# A helical minibinder against a Roseateles HAD domain protein

The target, a HAD domain-containing protein from Roseateles: MTCRVARRPFDRLALEIPAEVLASTGQFDRFLLLDFDGVLHPAQAHAELGSVRPPLKEQPAAGLFIHTDQLAEQLAPYAAVGLVVHSSWRMTHIDAEIRRLLGPVGDRLVGATDRGLDGELSILQFARRLRLDPSMFRVLDDQPELLPHLVEADVVIACDPARGVSNQTAWARLEYWLSSSGSD

The starting binder, 66 residues long: MREERELERLADIAERHMRNLRARLERRLRSGAISPEEAERELAEAEQELEAILEFFKRFLESADQ

Backbone model:
């Protein structure tokens, strides 16, 4: 089977996994798939905005993306961990905007899950394309009930929607995976 | 077997995805946003991709049971 990066017709604001990222898997050997709302900021911060998102410059002041420094600190010893966007934000923002919002972890961004497949299907597509086994990735999400097959495979780190990645249990589960051997 | 039930549930999700995709493509065909050839290609590619995902998931669950 030929490895193929499919790009779907869509507006130019969407982030997609580039073909060169798939070809350059040697830079990163493990992946953290990120939702944003309820993960990088409290779900309440997004909910209070409804369907309107402020301009990029105003988003941190609105309480968005407030946990990126903490994530950067936790990931710092683990240079080979790449980030993949699995968030509705990939429908409305281009990769340059997402990279900027991710702040100190923006240089780890390798791409996003497919916009045309939702939920678990897009995550499984990503894992298949990169030939990942369950030790090679984790999904950070505040709604694990929407990912039942990935929960069954024990690759979901559930975040408390109010605290996101700052929740002690989520932090500890992430640290356990980060500090573990990924090759077995 | 538990793994067979999970695979059947994922297959049902994939079938629902294909149904929704077909409905979206039909609307785009009516509006002229896509050609019949583009719609047929998109359906074929999605069907092939979902089949590959189901096969991958079967092996993925076997790896996770270690």
């Amino acid at each position: 089977m030929t490895c193929r990066v499919a790009r779907r017709p869509f507006d130019r604001l969407a982030l997609e996994i580039p073909a060169e990222v798939l070809a350059s898997t040697g830079q990163f050997d493990r992946f953290l798939l990120l939702d944003f709302d309820g993960v990088l900021h409290p779900a309440q911060a997004h909910a209070e905005l409804g369907s309107v998102r402020p301009p990029l410059k105003e988003q941190p002041a609105a309480g968005l993306f407030i946990h990126t420094d903490q994530l950067a600190e936790q990931l710092a010893p683990y240079a080979a961990v790449g980030l993949v966007v699995h968030s509705s934000w990939r429908m409305t923002h281009i990769d340059a905007e997402i990279r900027r919002l991710l702040g100190p972890v923006g240089d780890r961004l390798v791409g996003a899950t497919d916009r045309g497949l939702d939920g678990e299907l897009s995550i499984l597509q990503f894992a298949r394309r990169l030939r990942l086994d369950p030790s090679m990735f984790r999904v950070l999400d505040d709604q694990p009930e929407l990912l039942p097959h990935l929960v069954e495979a024990d690759v979901v780190i559930a975040c408390d929607p109010a605290r996101g990645v700052s929740n002690q249990t989520a932090w500890a589960r992430l640290e356990y995976w980060l500090s573990s051997s990924g090759s077995d | 077997m538990r793994e067979e039930r999970e695979l059947e549930r994922l297959a049902d999700i994939a079938e629902r995805h294909m149904r929704n995709l077909r409905a979206r493509l039909e609307r785009r065909l009516r509006s002229g946003a896509i050609s019949p050839e583009e719609a047929e290609r998109e359906l074929a590619e999605a069907e092939q991709e979902l089949e590959a995902i189901l096969e991958f998931f079967k092996r993925f669950l076997e790896s996770a049971d270690q």

The binder lays two helices across a hydrophobic patch formed by the target's Leu117, Leu121 and Leu124. Gln125, Arg128 and Arg129 make one polar rim, and His149 and Glu152 another. The end of binder helix 2 covers a pocket lined by Asp133, Pro134, Phe137 and Ala153. Throughout, residues numbered above 100 are the target's and the rest are the binder's.

All structures and outcomes here are model predictions, and experiments might show something different. Each variant is built on and compared with the reference, the best design so far.

## The polar rims and helix 1

The first variant changes arginine 2 to tyrosine and glutamate 49 to glutamine. Arg2 forms a salt bridge with Glu152, while Glu49 hydrogen-bonds to Gln125 and pairs with Arg128 and Arg129. Predicted binding is about the same, and the reference stays. Tyr2 makes no lasting contact and Gln49 only rests against Gln125, so these salt bridges seem to contribute little, perhaps because water competes for them.

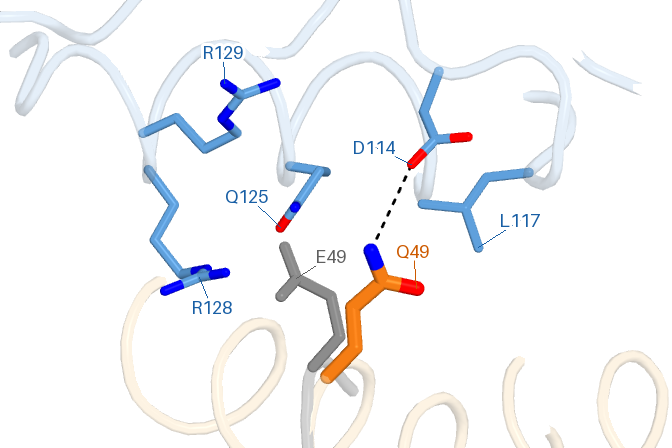
Glutamate 49 to glutamine near Gln125, Arg128 and Arg129, with the old side chain gray, the new one orange and target residues blue. Each close-up shows one of several predicted models, with close polar atoms joined by dashes; the text goes by what most predictions agree on, which may be fewer bonds.

Changing glutamate 49 to leucine, alone, tests the same polar contacts. Computed binding holds level, and the substitution is dropped. Leu49 packs against Leu117 instead, apparently an even trade.

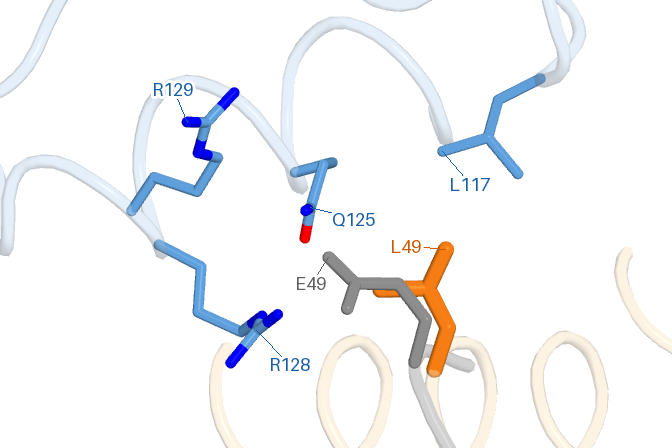
Glutamate 49 to leucine, with Leu117, Gln125, Arg128 and Arg129.

Next is arginine 9 to serine, at a position that only grazes His149. The modelled interface improves, and this becomes the reference. Ser9 is just as peripheral, so its own contacts do not explain the gain. Removing the long side chain may let the binder resettle: Leu10 reaches Leu121, Leu61 reaches Glu152, and the backbone bond to His149 passes from Glu6 to Glu8, although the Arg2 salt bridge is lost.

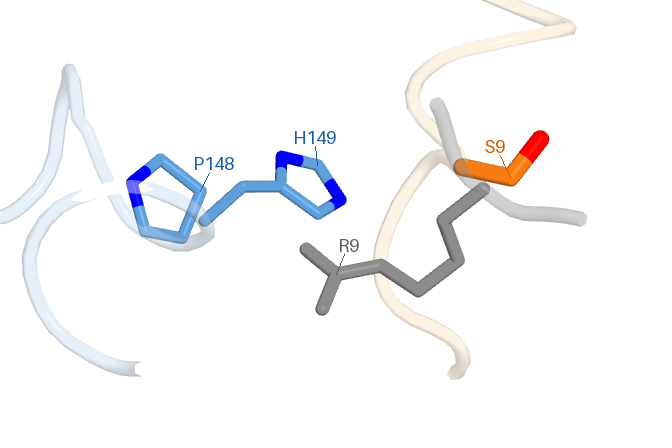
Arginine 9 to serine beside Pro148 and His149.

Leucine 10 to phenylalanine enlarges a residue that sits against Leu121, Leu124 and His149. The result is a poorer predicted binder and is discarded. Phe10 keeps both leucines but loses His149, and Leu61 leaves Glu152. The rigid ring probably fits this space less well.

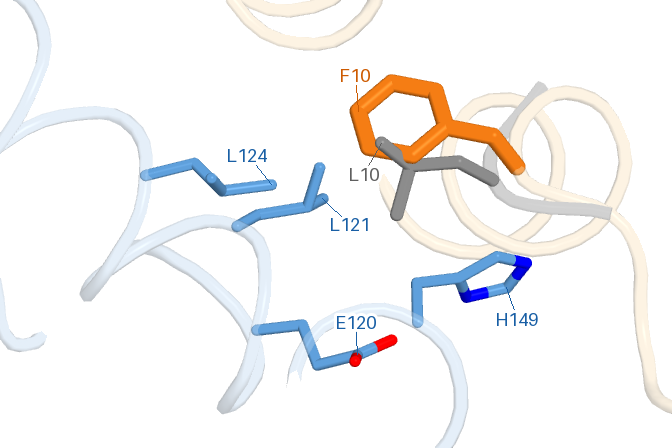
Leucine 10 to phenylalanine among Leu121, Leu124 and His149.

## The Pro134 pocket and the binder's ends

Leucine 61 to isoleucine comes together with serine 63 to isoleucine. Leu61 touches Glu152 and Ala153, and Ser63 touches Pro134. Predicted binding is stronger, and both substitutions are carried forward. The partners are unchanged. Isoleucine may cover the nonpolar proline ring better than serine does, but neither substitution can be credited separately.

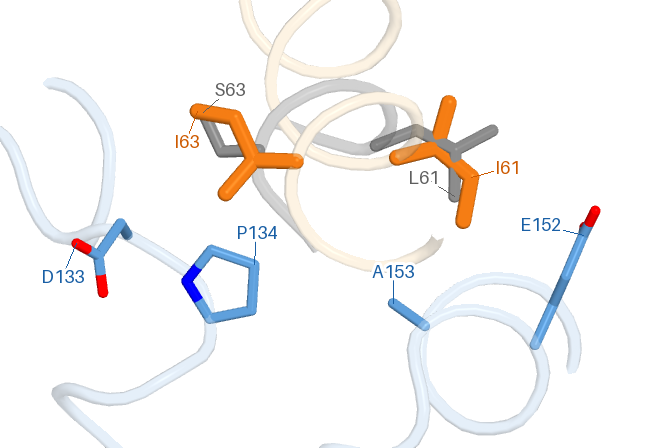
Leucine 61 and serine 63 to isoleucine, near Pro134, Glu152 and Ala153.

Phenylalanine 60 to tyrosine adds a hydroxyl to the ring lying against Asp133, Pro134, Phe137 and Ala153. Computed binding goes down, so Phe60 stays. Tyr60 hydrogen-bonds to the backbone of Leu132 and Asp133 but gives up Ala153. The new bonds may not repay the cost of burying a hydroxyl and shifting the ring.

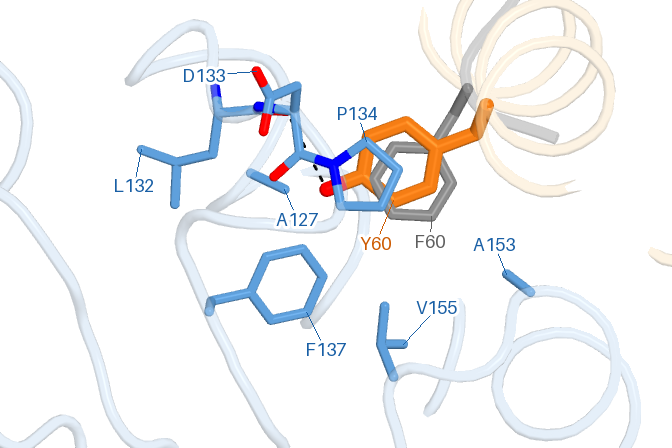
Phenylalanine 60 to tyrosine, with Leu132, Asp133, Pro134, Phe137 and Ala153.

Near the N-terminus, glutamate 3 goes to valine and glutamate 6 to leucine. Neither glutamate has a steady target contact in the reference. This is a better predicted binder and becomes the new reference. Val3 stays clear of the target, while Leu6 packs against His149 and Glu152, and its backbone takes over the bond to His149 from Glu8. Arg2 regains its salt bridge to Glu152, and Ser9 hydrogen-bonds to His149. Less negative charge near Glu152 and added packing are plausible reasons, though the substitutions are not separated.

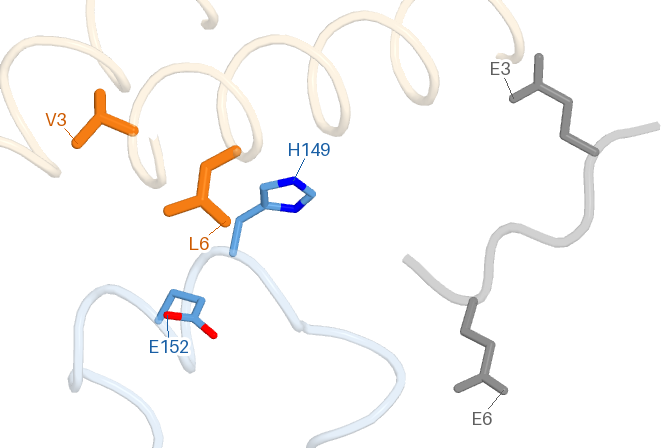
Glutamate 6 to leucine and glutamate 3 to valine, with His149 and Glu152, the old binder laid onto the new pose.

## The leucine patch and its edge

Isoleucine 13 to valine is paired with histidine 17 to phenylalanine. Both original residues touch Leu121, and His17 also meets Leu117. The modelled interface is about as good as before, and the reference stands. Val13 retains Leu121, and Phe17 extends to Gly116 and Asp118, while Leu6 loses its bond to His149. Small gains and losses may cancel.

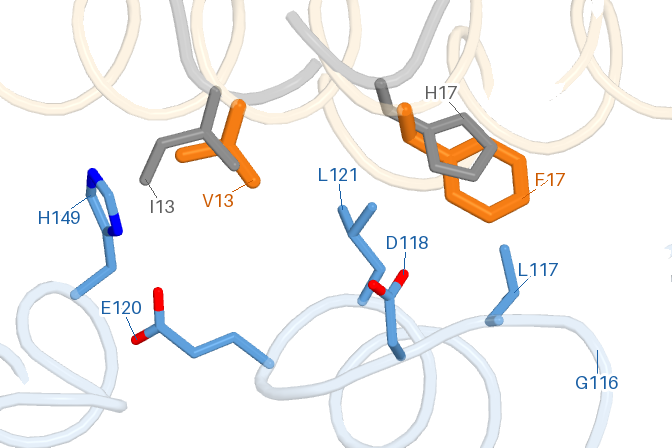
Histidine 17 to phenylalanine and isoleucine 13 to valine, near Gly116, Leu117, Asp118 and Leu121.

Another variant changes histidine 17, over Leu117 and Leu121, to tyrosine, and isoleucine 53, over Leu124 and Gln125, to glutamate. Predicted binding is far weaker, and both are rejected. Tyr17 loses Leu121, and Glu53 loses Leu124 while forming a salt bridge with Arg128. A charge in the hydrophobic centre is the likelier cause, but the tyrosine may share the blame.

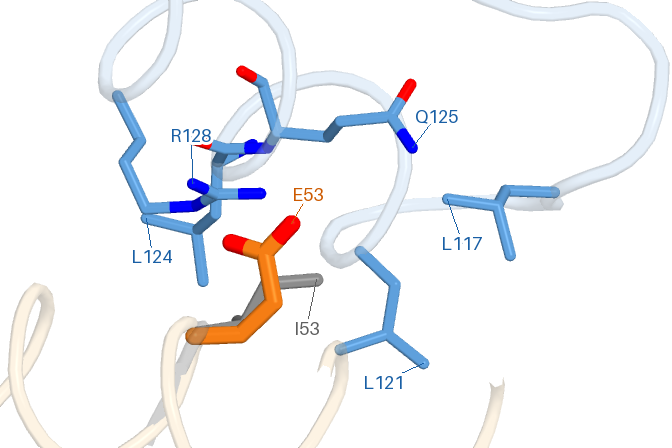
Isoleucine 53 to glutamate, with Leu124, Gln125 and Arg128.

Glutamate 49 to leucine returns, now with alanine 52 to serine. Glu49 engages Gln125 and the two arginines, and Ala52 lies against Arg128. Computed binding hardly moves, and neither is kept. Leu49 again finds Leu117 and Ser52 stays on Arg128, suggesting a tolerant rim.

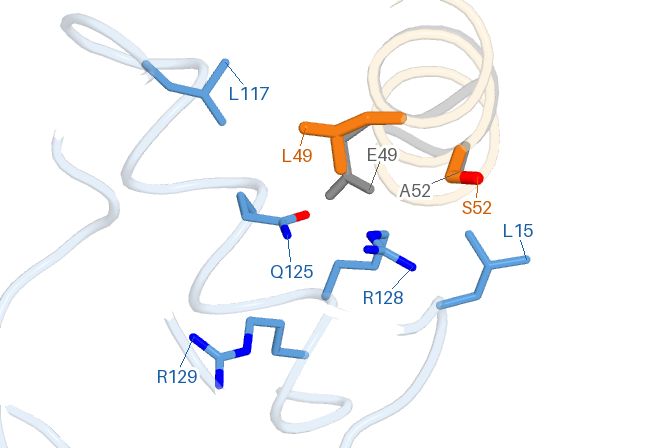
Glutamate 49 to leucine and alanine 52 to serine, with Leu117, Gln125 and Arg128.

## Across the two helices

Leucine 6 to glutamine is combined with phenylalanine 60 to tyrosine, altering the contact with His149 and Glu152 as well as the ring in the Pro134 pocket. The modelled interface deteriorates, and the reference stays. Gln6 loses His149, and Tyr60 again trades Ala153 for Leu132. Since the tyrosine lowers predicted binding alone, the effect of Gln6 is uncertain.

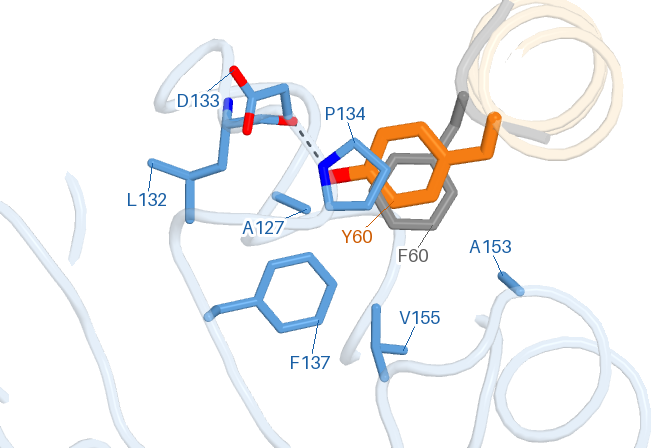
Phenylalanine 60 to tyrosine, near Leu132, Pro134, Phe137 and Ala153.

Arginine 19 to alanine and leucine 43 to isoleucine affect residues with no steady target contact. Predicted binding is essentially unchanged, and both are left behind. Their replacements also stay off the interface, which probably explains the result.

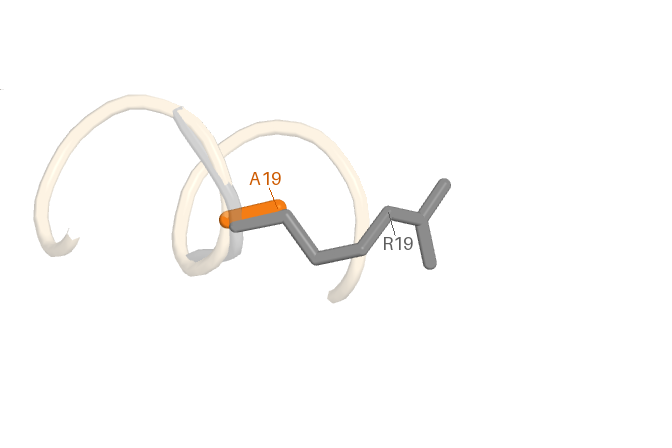
Arginine 19 to alanine, with no target residue close enough to draw.

Phenylalanine 57 to tyrosine modifies a ring packed against Leu124 and His149. This is an equivalent predicted binder, so Phe57 remains. Tyr57 preserves the packing and hydrogen-bonds to the His149 backbone, which may just offset the hydroxyl's lost contact with water.

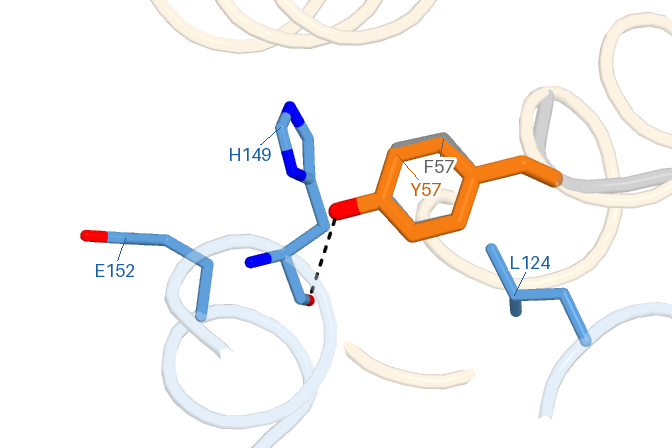
Phenylalanine 57 to tyrosine, with Leu124, His149 and Glu152.

Leucine 6 to isoleucine accompanies phenylalanine 56 to tyrosine. Leu6 lies on His149 and Glu152, and Phe56 on Leu124, Ala127 and Arg128. Computed binding goes down, and the pair is discarded. Ile6 loses His149, while Tyr56 keeps its partners and bonds to the Leu132 backbone. Either the branched shape at 6 or the hydroxyl at 56 could be responsible.

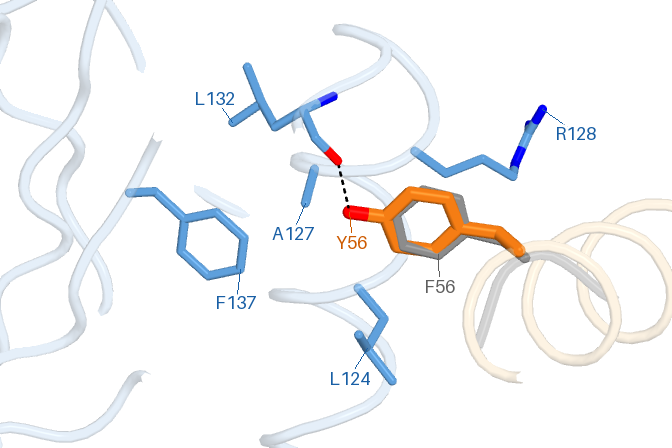
Phenylalanine 56 to tyrosine, with Leu124, Ala127, Arg128 and Leu132.

Glutamate 49 to glutamine, at the arginine rim, is now joined by isoleucine 53 to valine, over Leu124 and Gln125. The modelled interface neither improves nor deteriorates appreciably, and the reference holds. Gln49 exchanges the salt bridges for a hydrogen bond to Asp114. Val53 keeps both partners, so a smaller hydrophobic residue appears sufficient.

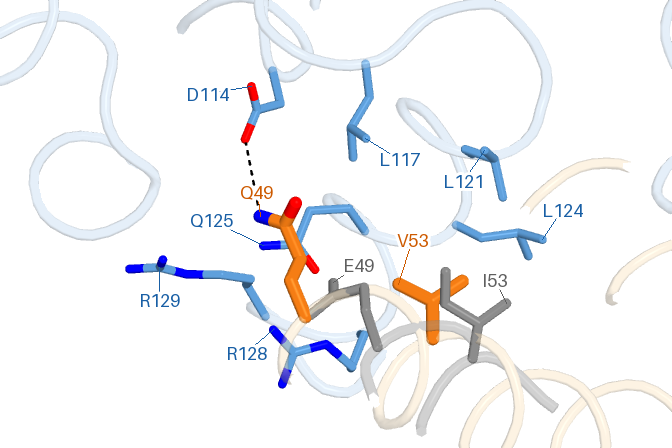
Glutamate 49 to glutamine and isoleucine 53 to valine, with Asp114, Leu124 and Gln125.

Phenylalanine 60 to leucine removes the ring from the Pro134 pocket. Predicted binding is comparable, and Phe60 is retained. Leu60 loses Asp133 but holds Pro134, Phe137 and, unlike tyrosine, Ala153. Nonpolar filling seems to matter more here than aromaticity.

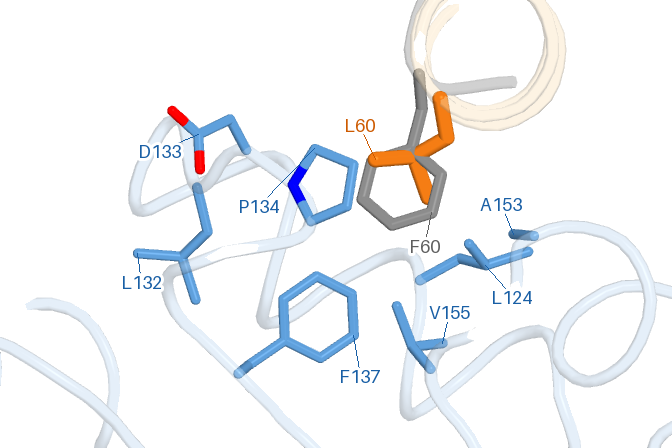
Phenylalanine 60 to leucine, with Pro134, Phe137 and Ala153.

Leucine 10 to arginine and isoleucine 53 to glutamine replace residues that both pack on Leu124, and on His149 and Gln125 respectively. The variant is a much poorer predicted binder and is rejected. Arg10 loses Leu124, as does Phe56, although Gln53 still touches it and bonds to the Leu121 backbone. Polar groups probably disrupt the hydrophobic centre, but their separate costs are unknown.

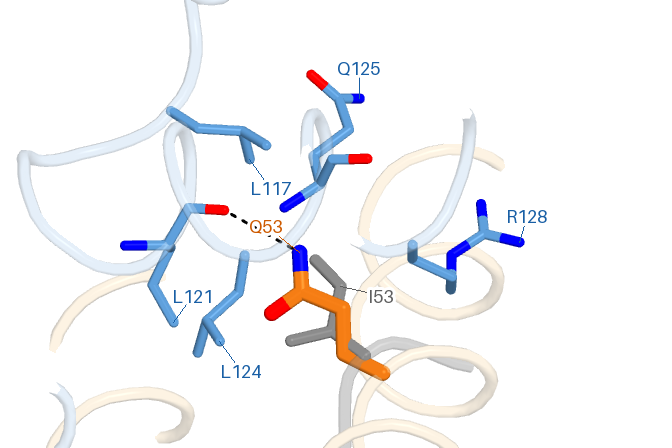
Isoleucine 53 to glutamine, with Leu121, Leu124 and Gln125.

## The whole interface

The best design carries Val3, Leu6, Ser9, Ile61 and Ile63. It is a far better predicted binder than the start, with a confidently modelled interface.

Its sequence: MRVERLLESLADIAERHMRNLRARLERRLRSGAISPEEAERELAEAEQELEAILEFFKRFIEIADQ

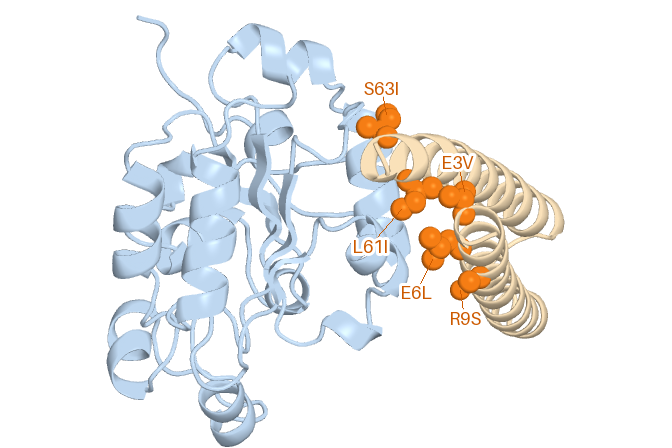
The final complex, with the target pale blue, the binder pale orange and side chains that differ from the start as orange spheres.

The predictions favor a hydrophobic centre over Leu121 and Leu124: leucine at 10, isoleucine or valine at 53, and aromatic rings at 56 and 57. They favor phenylalanine or leucine at 60 in the Pro134 pocket, with the isoleucine pair at 61 and 63 alongside. Near His149 and Glu152 they favor serine over arginine at 9, and leucine at 6, though that position is only ever changed in combination.

The rim position 49 accepts glutamate, glutamine or leucine. The changes to avoid are phenylalanine at 10, tyrosine at 60 and, above all, charged or polar residues in the centre, since the largest predicted losses both include one at 53. An added hydrogen bond or salt bridge does not by itself predict stronger binding to this target.